The target is acyl-homoserine-lactone synthase: MNIIAGFQNNFSEGLYTKFKSYRYRVFVEYLGWELNCPNNEETRIQFDKVDTAYVVAQDRESNIIGCARLLPTTQPYLLGEIFPQLLNGMPIPCSPEIWELSRFSAVDFSKPPSSSSQAVSSPISIAILQEAINFAREQGAKQLITTSPLGVERLLRAAGFRAHRAGPPMMIDGYSMFACLIDV

The starting binder is a nanobody of 121 residues: QVQLQESGGGLVQPGGSLRLSCAASGGTSSNYRLSWVRQAPGEGREWVSSIRARSGKTFYADSVKGRFTIARDNVKNTLYLLMDSLKSDDTAVYYCAKLEAYGDMVLAVHWGQGTQVTVSS

Predicted complex (target, then binder):
């Protein structure tokens, strides 16, 4: 497994194209996120900018098996723009020491089907999150902030990550979600 | 702990119909997405259709739109795919998939064992 974290220009055109197709498959096709983009490879990416960073995981055959998105909170980001209610009236983070983690996926479509389940503690999930933390640390961050489902903070702590709630859980589009801080 | 079992596949002539079923057991979360995915011999997996568990909103690949219908029975915890106007290109092993997805986080996918659909003249 090879994991690369960086900005768009840190990826070859071929890798970046594969990554965008993977993200479209996960979030648009499988999850049914709304299709506001006219191009099938151009997903609903209102936050894909020059200063957006990505984590991309590949197997030995260069298939994409996972990803994440990292946004500096000094620029518009998903939690701040779309879900500020999760902060319950607290100031929206805007600091070079806090980056947002979003669009996280640890799904390997290249493997043969099995009946087994996988959890947030999967090797792919842990490796992507660790690489996201490493990249954010290199950028001077002290914390990641993310919109997290209820209960994931316990799984993060069991995996050895330090996670905290930044606000109480709320129902968002049928999910019980909260603003989660992860120490870098 | 999540287990998915597909059934209802078979041999059918072009223009025919089949209904696939996916019985789900195990797991405790109601926050998930259910999908049908197919794989032709020697090819990668192709997404076919998805349904959101709570809203019931459905989505289809362009290749099956208007011919296939996804549905879910929440009481029986069973996912269906009604396939009409079948073509030879629809020949594949069909899998149901359950994504553990929470907002924009996808933490795991659970696959069934698959059911074979063969469309031949």
């Amino acid at each position: 497994m090879n994991i690369i974290a960086g900005f768009q220009n840190n990826f070859s055109e071929g890798l970046y194209t594969k990554f965008k197709s993977y993200r479209y498959r996960v979030f648009v096709e499988y999850l049914g996120w709304e299709l506001n983009c006219p191009n099938n490879e151009e997903t609903r990416i209102q936050f894909d900018k020059v200063d957006t960073a990505y984590v991309v995981a590949q197997d030995r055959e260069s298939n994409i098996i996972g990803c994440a998105r990292l946004l500096p909170t000094t620029q518009p980001y998903l939690l701040g723009e779309i879900f500020p209610q999760l902060l319950n009236g607290m100031p929206i983070p805007c600091s070079p020491e806090i980056w947002e983690l979003s669009r996280f996926s640890a799904v390997d479509f290249s493997k043969p089907p099995s009946s087994s389940s996988q959890a947030v503690s999967s090797p792919i999930s842990i490796a992507i999150l660790q690489e996201a933390i490493n990249f954010a640390r290199e950028q001077g961050a002290k914390q990641l902030i993310t919109t997290s489902p209820l209960g994931v903070e316990r799984l993060l702590r069991a995996a050895g990550f330090r996670a905290h709630r930044a606000g109480p859980p709320m129902m968002i589009d049928g999910y019980s979600m909260f603003a989660c801080l992860i120490d870098v | 702990q999540v287990q998915l079992q597909e059934s209802g596949g078979g041999l059918v002539q072009p223009g025919g119909s089949l209904r696939l079923s996916c019985a789900a057991s195990g797991g405790t979360s109601s926050n998930y997405r259910l999908s049908w995915v197919r794989q032709a011999p020697g090819e990668g997996r192709e997404w076919v259709s998805s349904i959101r568990a709570r809203s019931g909103k459905t989505f289809y690949a362009d290749s099956v739109k208007g011919r296939f219908t996804i549905a879910r029975d929440n009481v029986k915890n069973t996912l269906y795919l009604l396939m009409d106007s079948l073509k030879s290109d629809d020949t594949a092993v069909y899998y149901c998939a359950k994504l553990e997805a929470y907002g924009d986080m996808v933490l795991a996918v659970h696959w069934g064992q698959g059911t074979q659909v063969t469309v031949s003249s």

The site includes the target's helical stretch from V26 to L31, a long loop running from R103 to V120, and nearby P149 and Y175. The binder's CDR3 loop pairs its backbone with target F104 and A106, while its framework rests on target E29, Y30 and P113.

All structures and binding effects here come from computation, not measurement. Numbering is sequential along each chain and follows no antibody scheme. Every step mutates the binder, working from the running best, which at first is the starting design.

Step 1. Does G to D at position 103 affect binding? This CDR3 glycine only grazes target L31, W33, Y175 and M177.

Result: It seems to: predicted binding weakens, and the mutation is dropped. No reliable bound structure emerges, but the spot may lack room for a charged side chain.

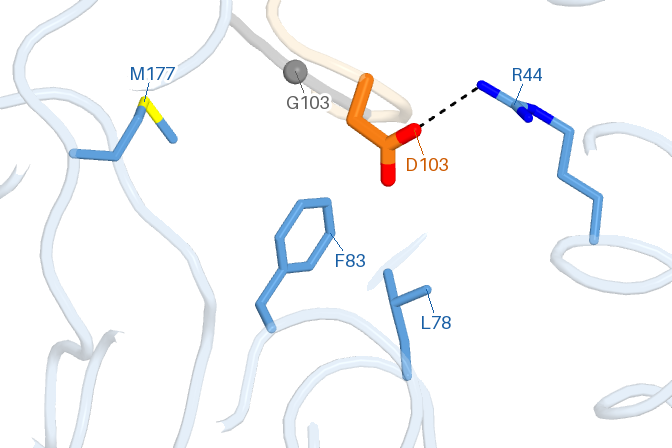
G to D at position 103, with the old side chain gray, the new one orange, and target R44, L78, F83 and M177 blue. Throughout, dashed lines are the polar contacts of just the one model drawn; the discussion ignores those that don't recur across predictions.

Step 2. What do N to H at position 31, V to I at 106 and L to V at 107 do to the interaction? In CDR1, N31 touches target Y175. In CDR3, V106 sits among target V26, L31, S105 and V107, and L107 meets target F104 and V120.

Result: They loosen the modelled interaction greatly and are discarded. Even conservative swaps may spoil a close fit, though none can be blamed individually.

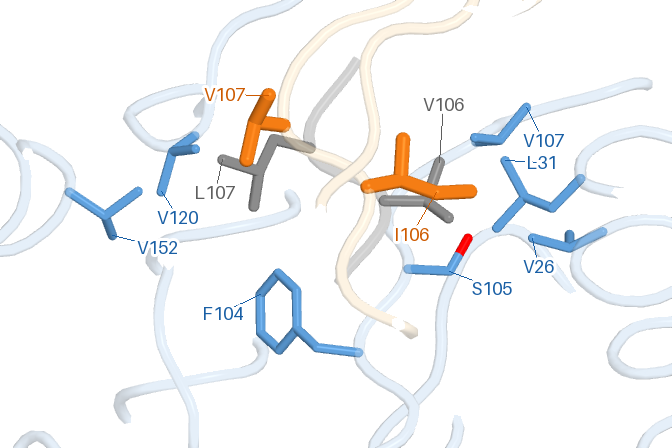
V to I at position 106 and L to V at 107, near target V26, L31, F104 and V120.

Step 3. What happens to binding with S to A at position 50, F to H at 59 and D to T at 104? In CDR2, S50 hydrogen-bonds to the backbone of target E29, and F59 lies on target G32. In CDR3, D104 forms a salt bridge with target R103.

Result: It likely falls sharply, so the starting design stays. Losing the salt bridge is one possible cause among several.

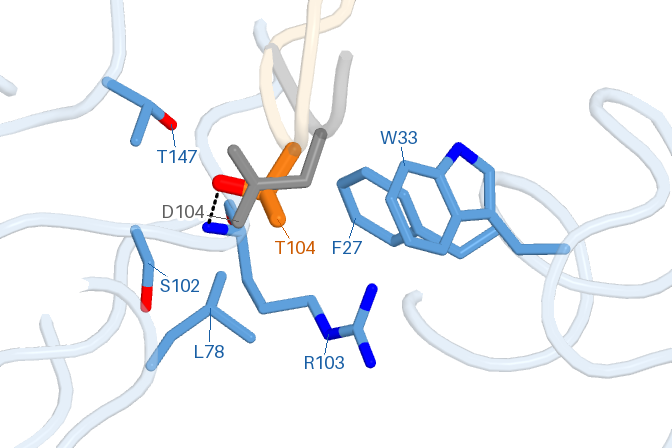
D to T at position 104, near target W33, S102 and R103.

Step 4. Does L to Y at position 99 make the binder stick better? This CDR3 leucine rests against target Y30.

Result: No, predicted binding is worse, and leucine stays. The variant cannot be placed with confidence; perhaps its ring crowds the target helix.

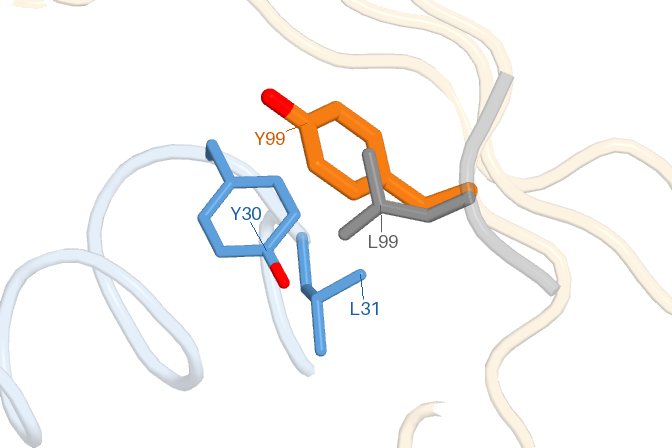
L to Y at position 99, beside target Y30 and L31.

Step 5. Does H to N at position 110 affect binding? This CDR3 histidine just brushes target S116.

Result: It doesn't appear to in the prediction, and the mutation is not kept. Asparagine makes no lasting target contact, suggesting that this side chain contributes little.

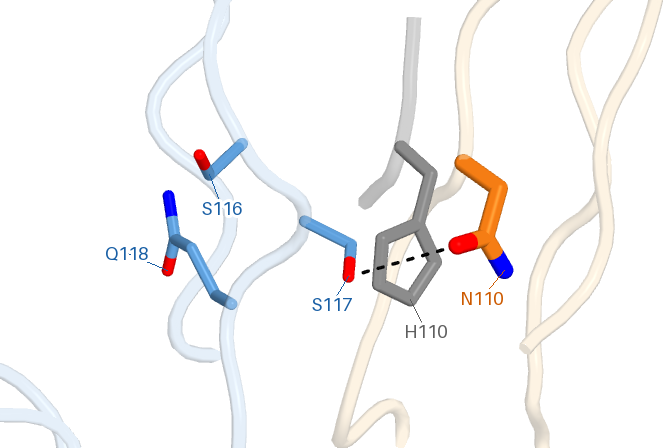
H to N at position 110, with target S116, S117 and Q118.

Step 6. What does R to Q at position 52 do to the interaction? This CDR2 arginine lightly touches target L31, D173 and Y175.

Result: It loosens the computed interaction, so arginine remains. The bound arrangement is uncertain, but attraction to negatively charged target D173 may be lost.

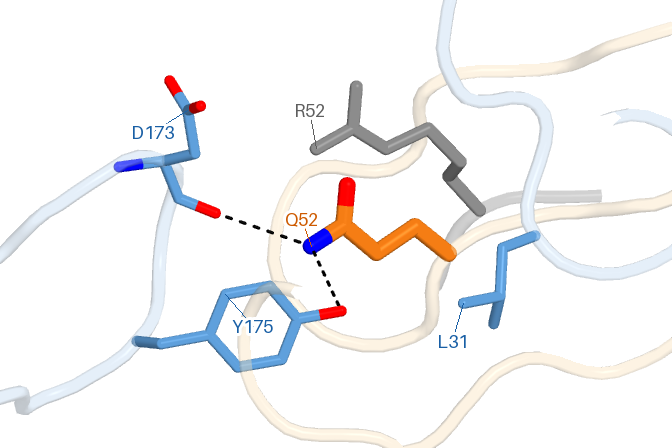
R to Q at position 52, with target L31, D173 and Y175.

Step 7. What happens to binding with M to V at position 105? This CDR3 methionine skims target F104, T146, T147, P149 and V152.

Result: It likely stays put, as does the running best. Valine settles against target F104 but may be too short to reach the rest of the patch.

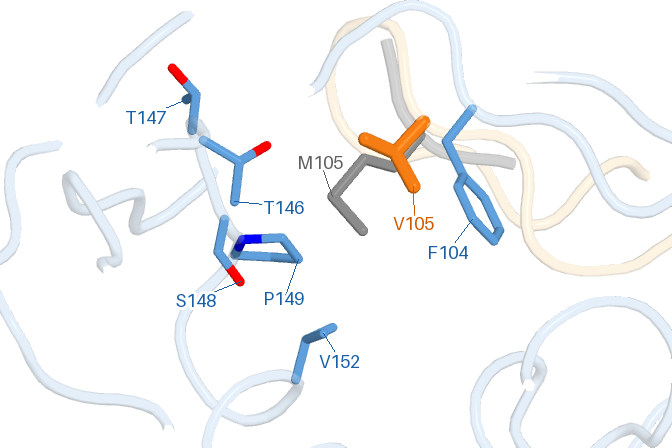
M to V at position 105, near target F104, P149 and V152.

Step 8. Does V to F at position 106 make the binder stick better? The valine nestles against target V26 and L31, with its backbone hydrogen-bonded to target F104 and A106.

Result: No, predicted binding is far worse, and valine stays. A bulky ring probably cannot fit without disturbing the backbone pairing.

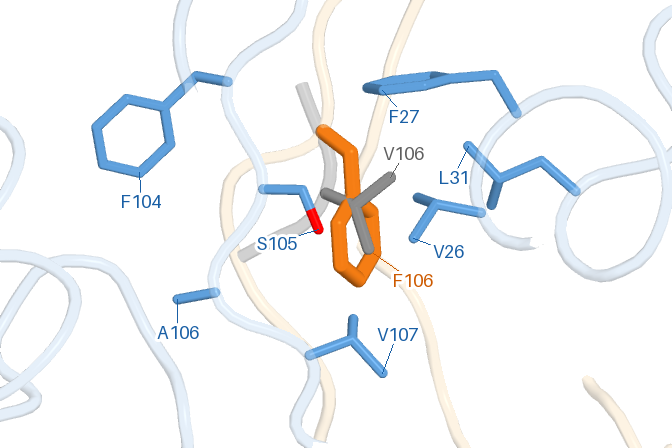
V to F at position 106, among target V26, F27, L31 and F104.

Step 9. Do R to F at position 52, D to W at 104 and M to L at 105 affect binding? The arginine grazes target D173, the aspartate pairs with target R103, and the methionine brushes target F104.

Result: They seem to: predicted binding weakens severely, and all are dropped. Replacing two charges with large rings is a plausible but unconfirmed cause.

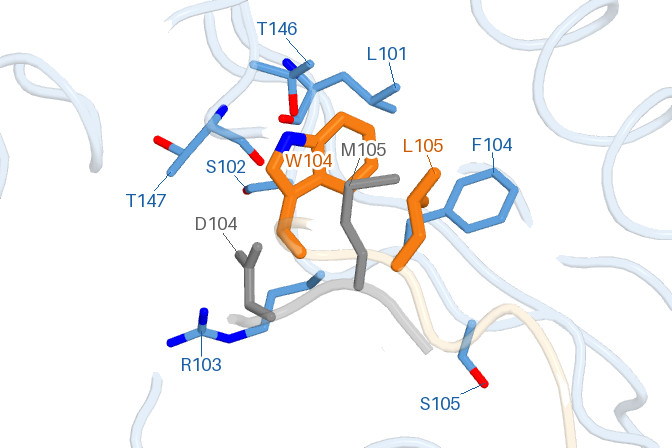
D to W at position 104 and M to L at 105, laid onto the earlier design's pose near target R103 and F104.

Step 10. What do A to R at position 101, D to E at 104 and L to Q at 107 do to the interaction? These CDR3 residues contact target L31, R103 and F104, respectively.

Result: They greatly loosen the modelled interaction and are not kept. Polar groups may suit the hydrophobic contacts poorly, or glutamate may be too long.

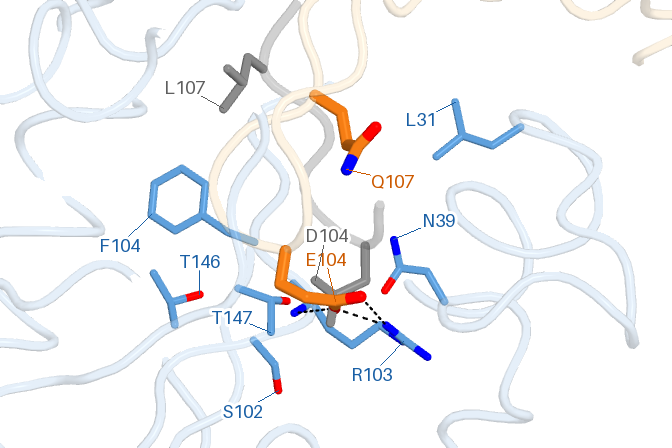
D to E at position 104 and L to Q at 107, near target S102, R103 and F104.

Step 11. What happens to binding with N to D at position 31, M to F at 105 and V to L at 109? The asparagine touches target Y175, the methionine skims target F104 and V152, and the CDR3 valine meets target V107.

Result: It likely goes up, and this becomes the running best. Binder D31 adds a hydrogen bond to target Y175, binder F105 presses against target L101, F104, T146 and V152, and binder L109 reaches target Y30, V107 and F109. Fuller hydrophobic packing probably helps, though no single mutation can take the credit.

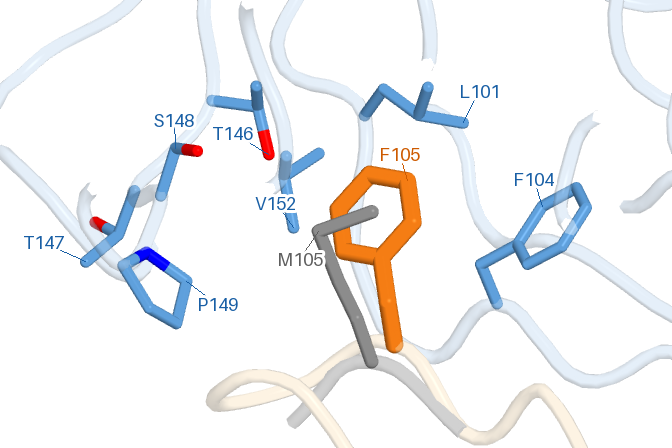
M to F at position 105, among target L101, F104, T146 and V152.

Step 12. Does S to D at position 30 make the binder stick better? This CDR1 serine has no consistent target contact.

Result: No, predicted binding stays roughly where it was, and serine is retained. Aspartate finds no partner either, which probably explains the indifference.

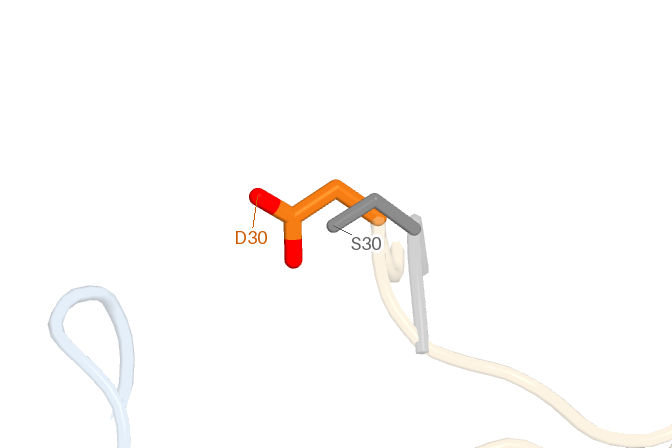
S to D at position 30, with no target residue close enough to draw.

Step 13. Does V to F at position 106 affect binding now that its neighbour is phenylalanine? The valine contacts target V26, F27, L31 and S105.

Result: It seems to: predicted binding again weakens drastically, and valine stays. The neighbouring change apparently opens no extra room.

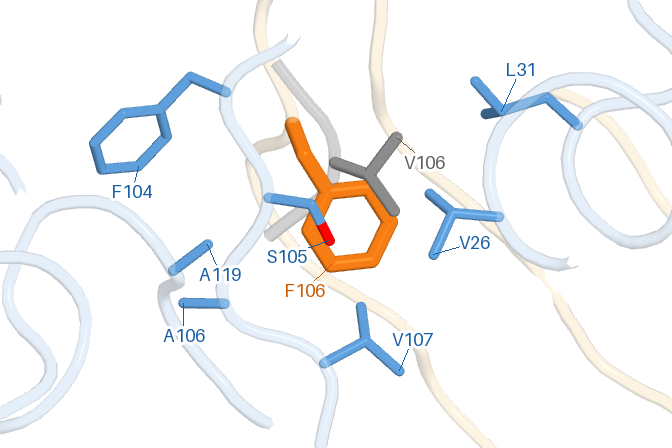
V to F at position 106, near target V26, L31, S105 and A119.

Step 14. What does V to M at position 106 do to the interaction? The valine lies between the target's helix and loop, touching V26 and S105 there.

Result: It loosens the computed interaction greatly and is discarded. Even a flexible hydrophobic chain fares badly, suggesting that valine's compact shape matters.

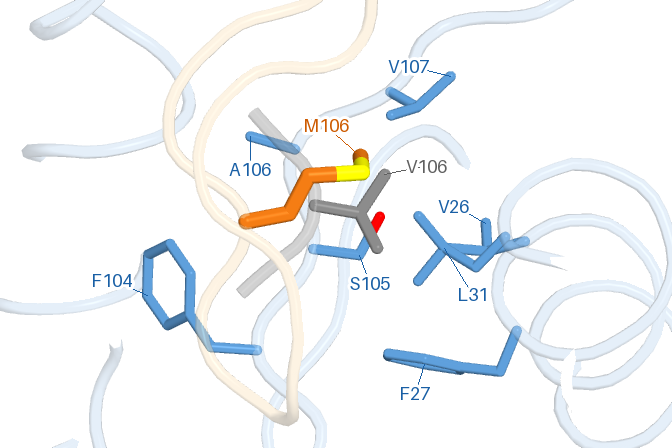
V to M at position 106, among target V26, F27, L31 and S105.

Step 15. What happens to binding with D to T at position 31, R to N at 52 and V to F at 106? The aspartate hydrogen-bonds to target Y175, the arginine now forms a salt bridge with target D173, and the valine abuts target V26 and F27.

Result: It likely drops steeply, leaving the running best unchanged. Phenylalanine at 106 does similar harm alone, so the other mutations cannot be judged.

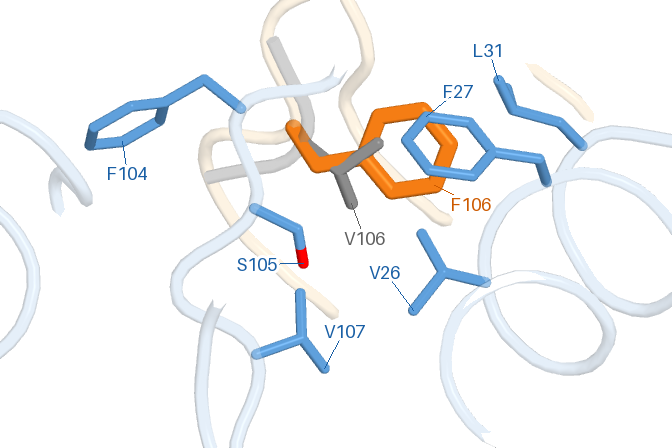
V to F at position 106, beside target V26, F27, L31 and V107.

Step 16. Does A to V at position 101 make the binder stick better? This CDR3 alanine now scarcely reaches target L31.

Result: Yes, it improves predicted binding and joins the running best. Valine sits against target L31, and binder R54 gains contact with target G174, although binder Y102 and L109 each lose a partner. The added methyl groups probably close a hydrophobic gap.

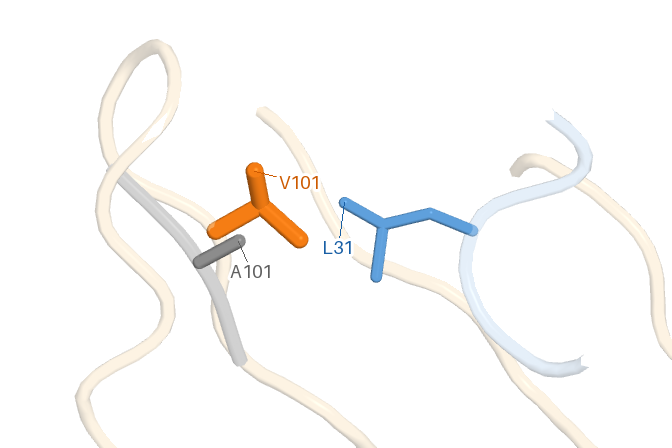
A to V at position 101, beside target L31.

Step 17. Does D to N at position 104 affect binding? The aspartate touches target W33 and S102 and holds target R103 through a salt bridge and a hydrogen bond to its backbone.

Result: It seems to: predicted binding weakens, so aspartate stays. Asparagine keeps the backbone pairing with target F104 and hydrogen-bonds to target T146 and T147, but lets go of target R103. Since the two side chains are similar in size, the charge probably matters.

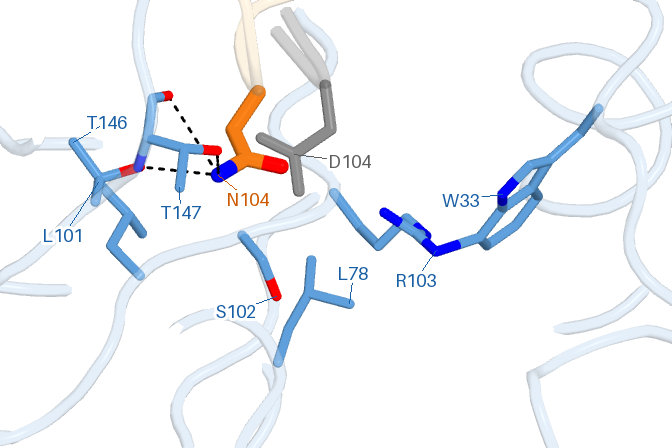
D to N at position 104, near target S102, R103, T146 and T147.

Step 18. What does R to A at position 33 do to the interaction? This CDR1 arginine lies against target Y30 and L31 and hydrogen-bonds to the latter's backbone.

Result: It tightens the modelled interaction and is kept. Alanine hardly touches the target, but binder R52 takes over the bond to target L31, and binder S50 settles on target Y30. Removing bulk may let CDR2 approach the helix.

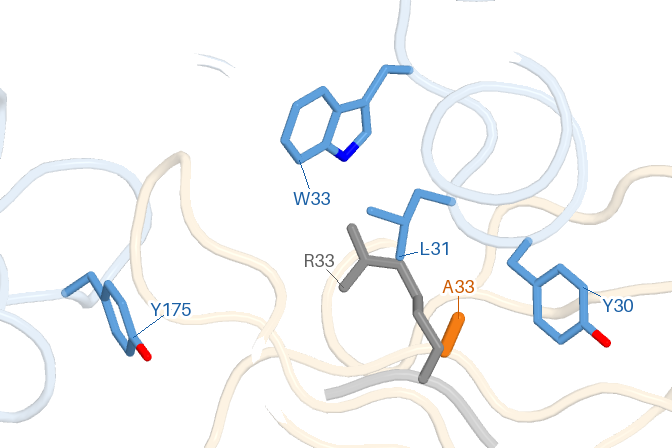
R to A at position 33, with target Y30, L31, W33 and Y175.

The overall best design carries N to D at position 31, R to A at 33, A to V at 101, M to F at 105 and V to L at 109. It has a confidently modelled interface and is predicted to bind far better than the start.

Its sequence is: QVQLQESGGGLVQPGGSLRLSCAASGGTSSDYALSWVRQAPGEGREWVSSIRARSGKTFYADSVKGRFTIARDNVKNTLYLLMDSLKSDDTAVYYCAKLEVYGDFVLALHWGQGTQVTVSS

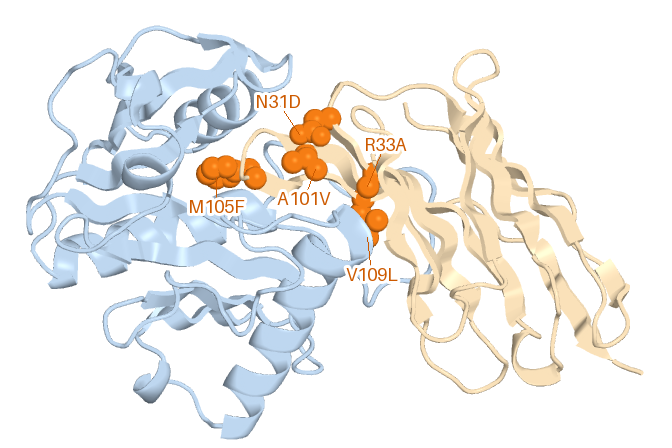
The whole final complex, with the target pale blue, the binder pale orange and the side chains that differ from the start as orange spheres.

The predictions favor a CDR3 whose backbone pairs with target F104 and A106, with aspartate at binder position 104 facing target R103 and a compact valine at 106 against target V26 and F27. Around this core they favor hydrophobic packing, including valine at 101 on target L31. Phenylalanine at 105, leucine at 109 and aspartate at 31 are supported only as a group.

Along the target helix, they favor leucine over tyrosine at binder position 99, arginine at 52 and a small alanine at 33, while the swaps tried at 30 and 110 make little difference. They argue against replacing glycine at 103 with aspartate, removing the charge at 52 or 104 and, above all, enlarging the side chain at 106.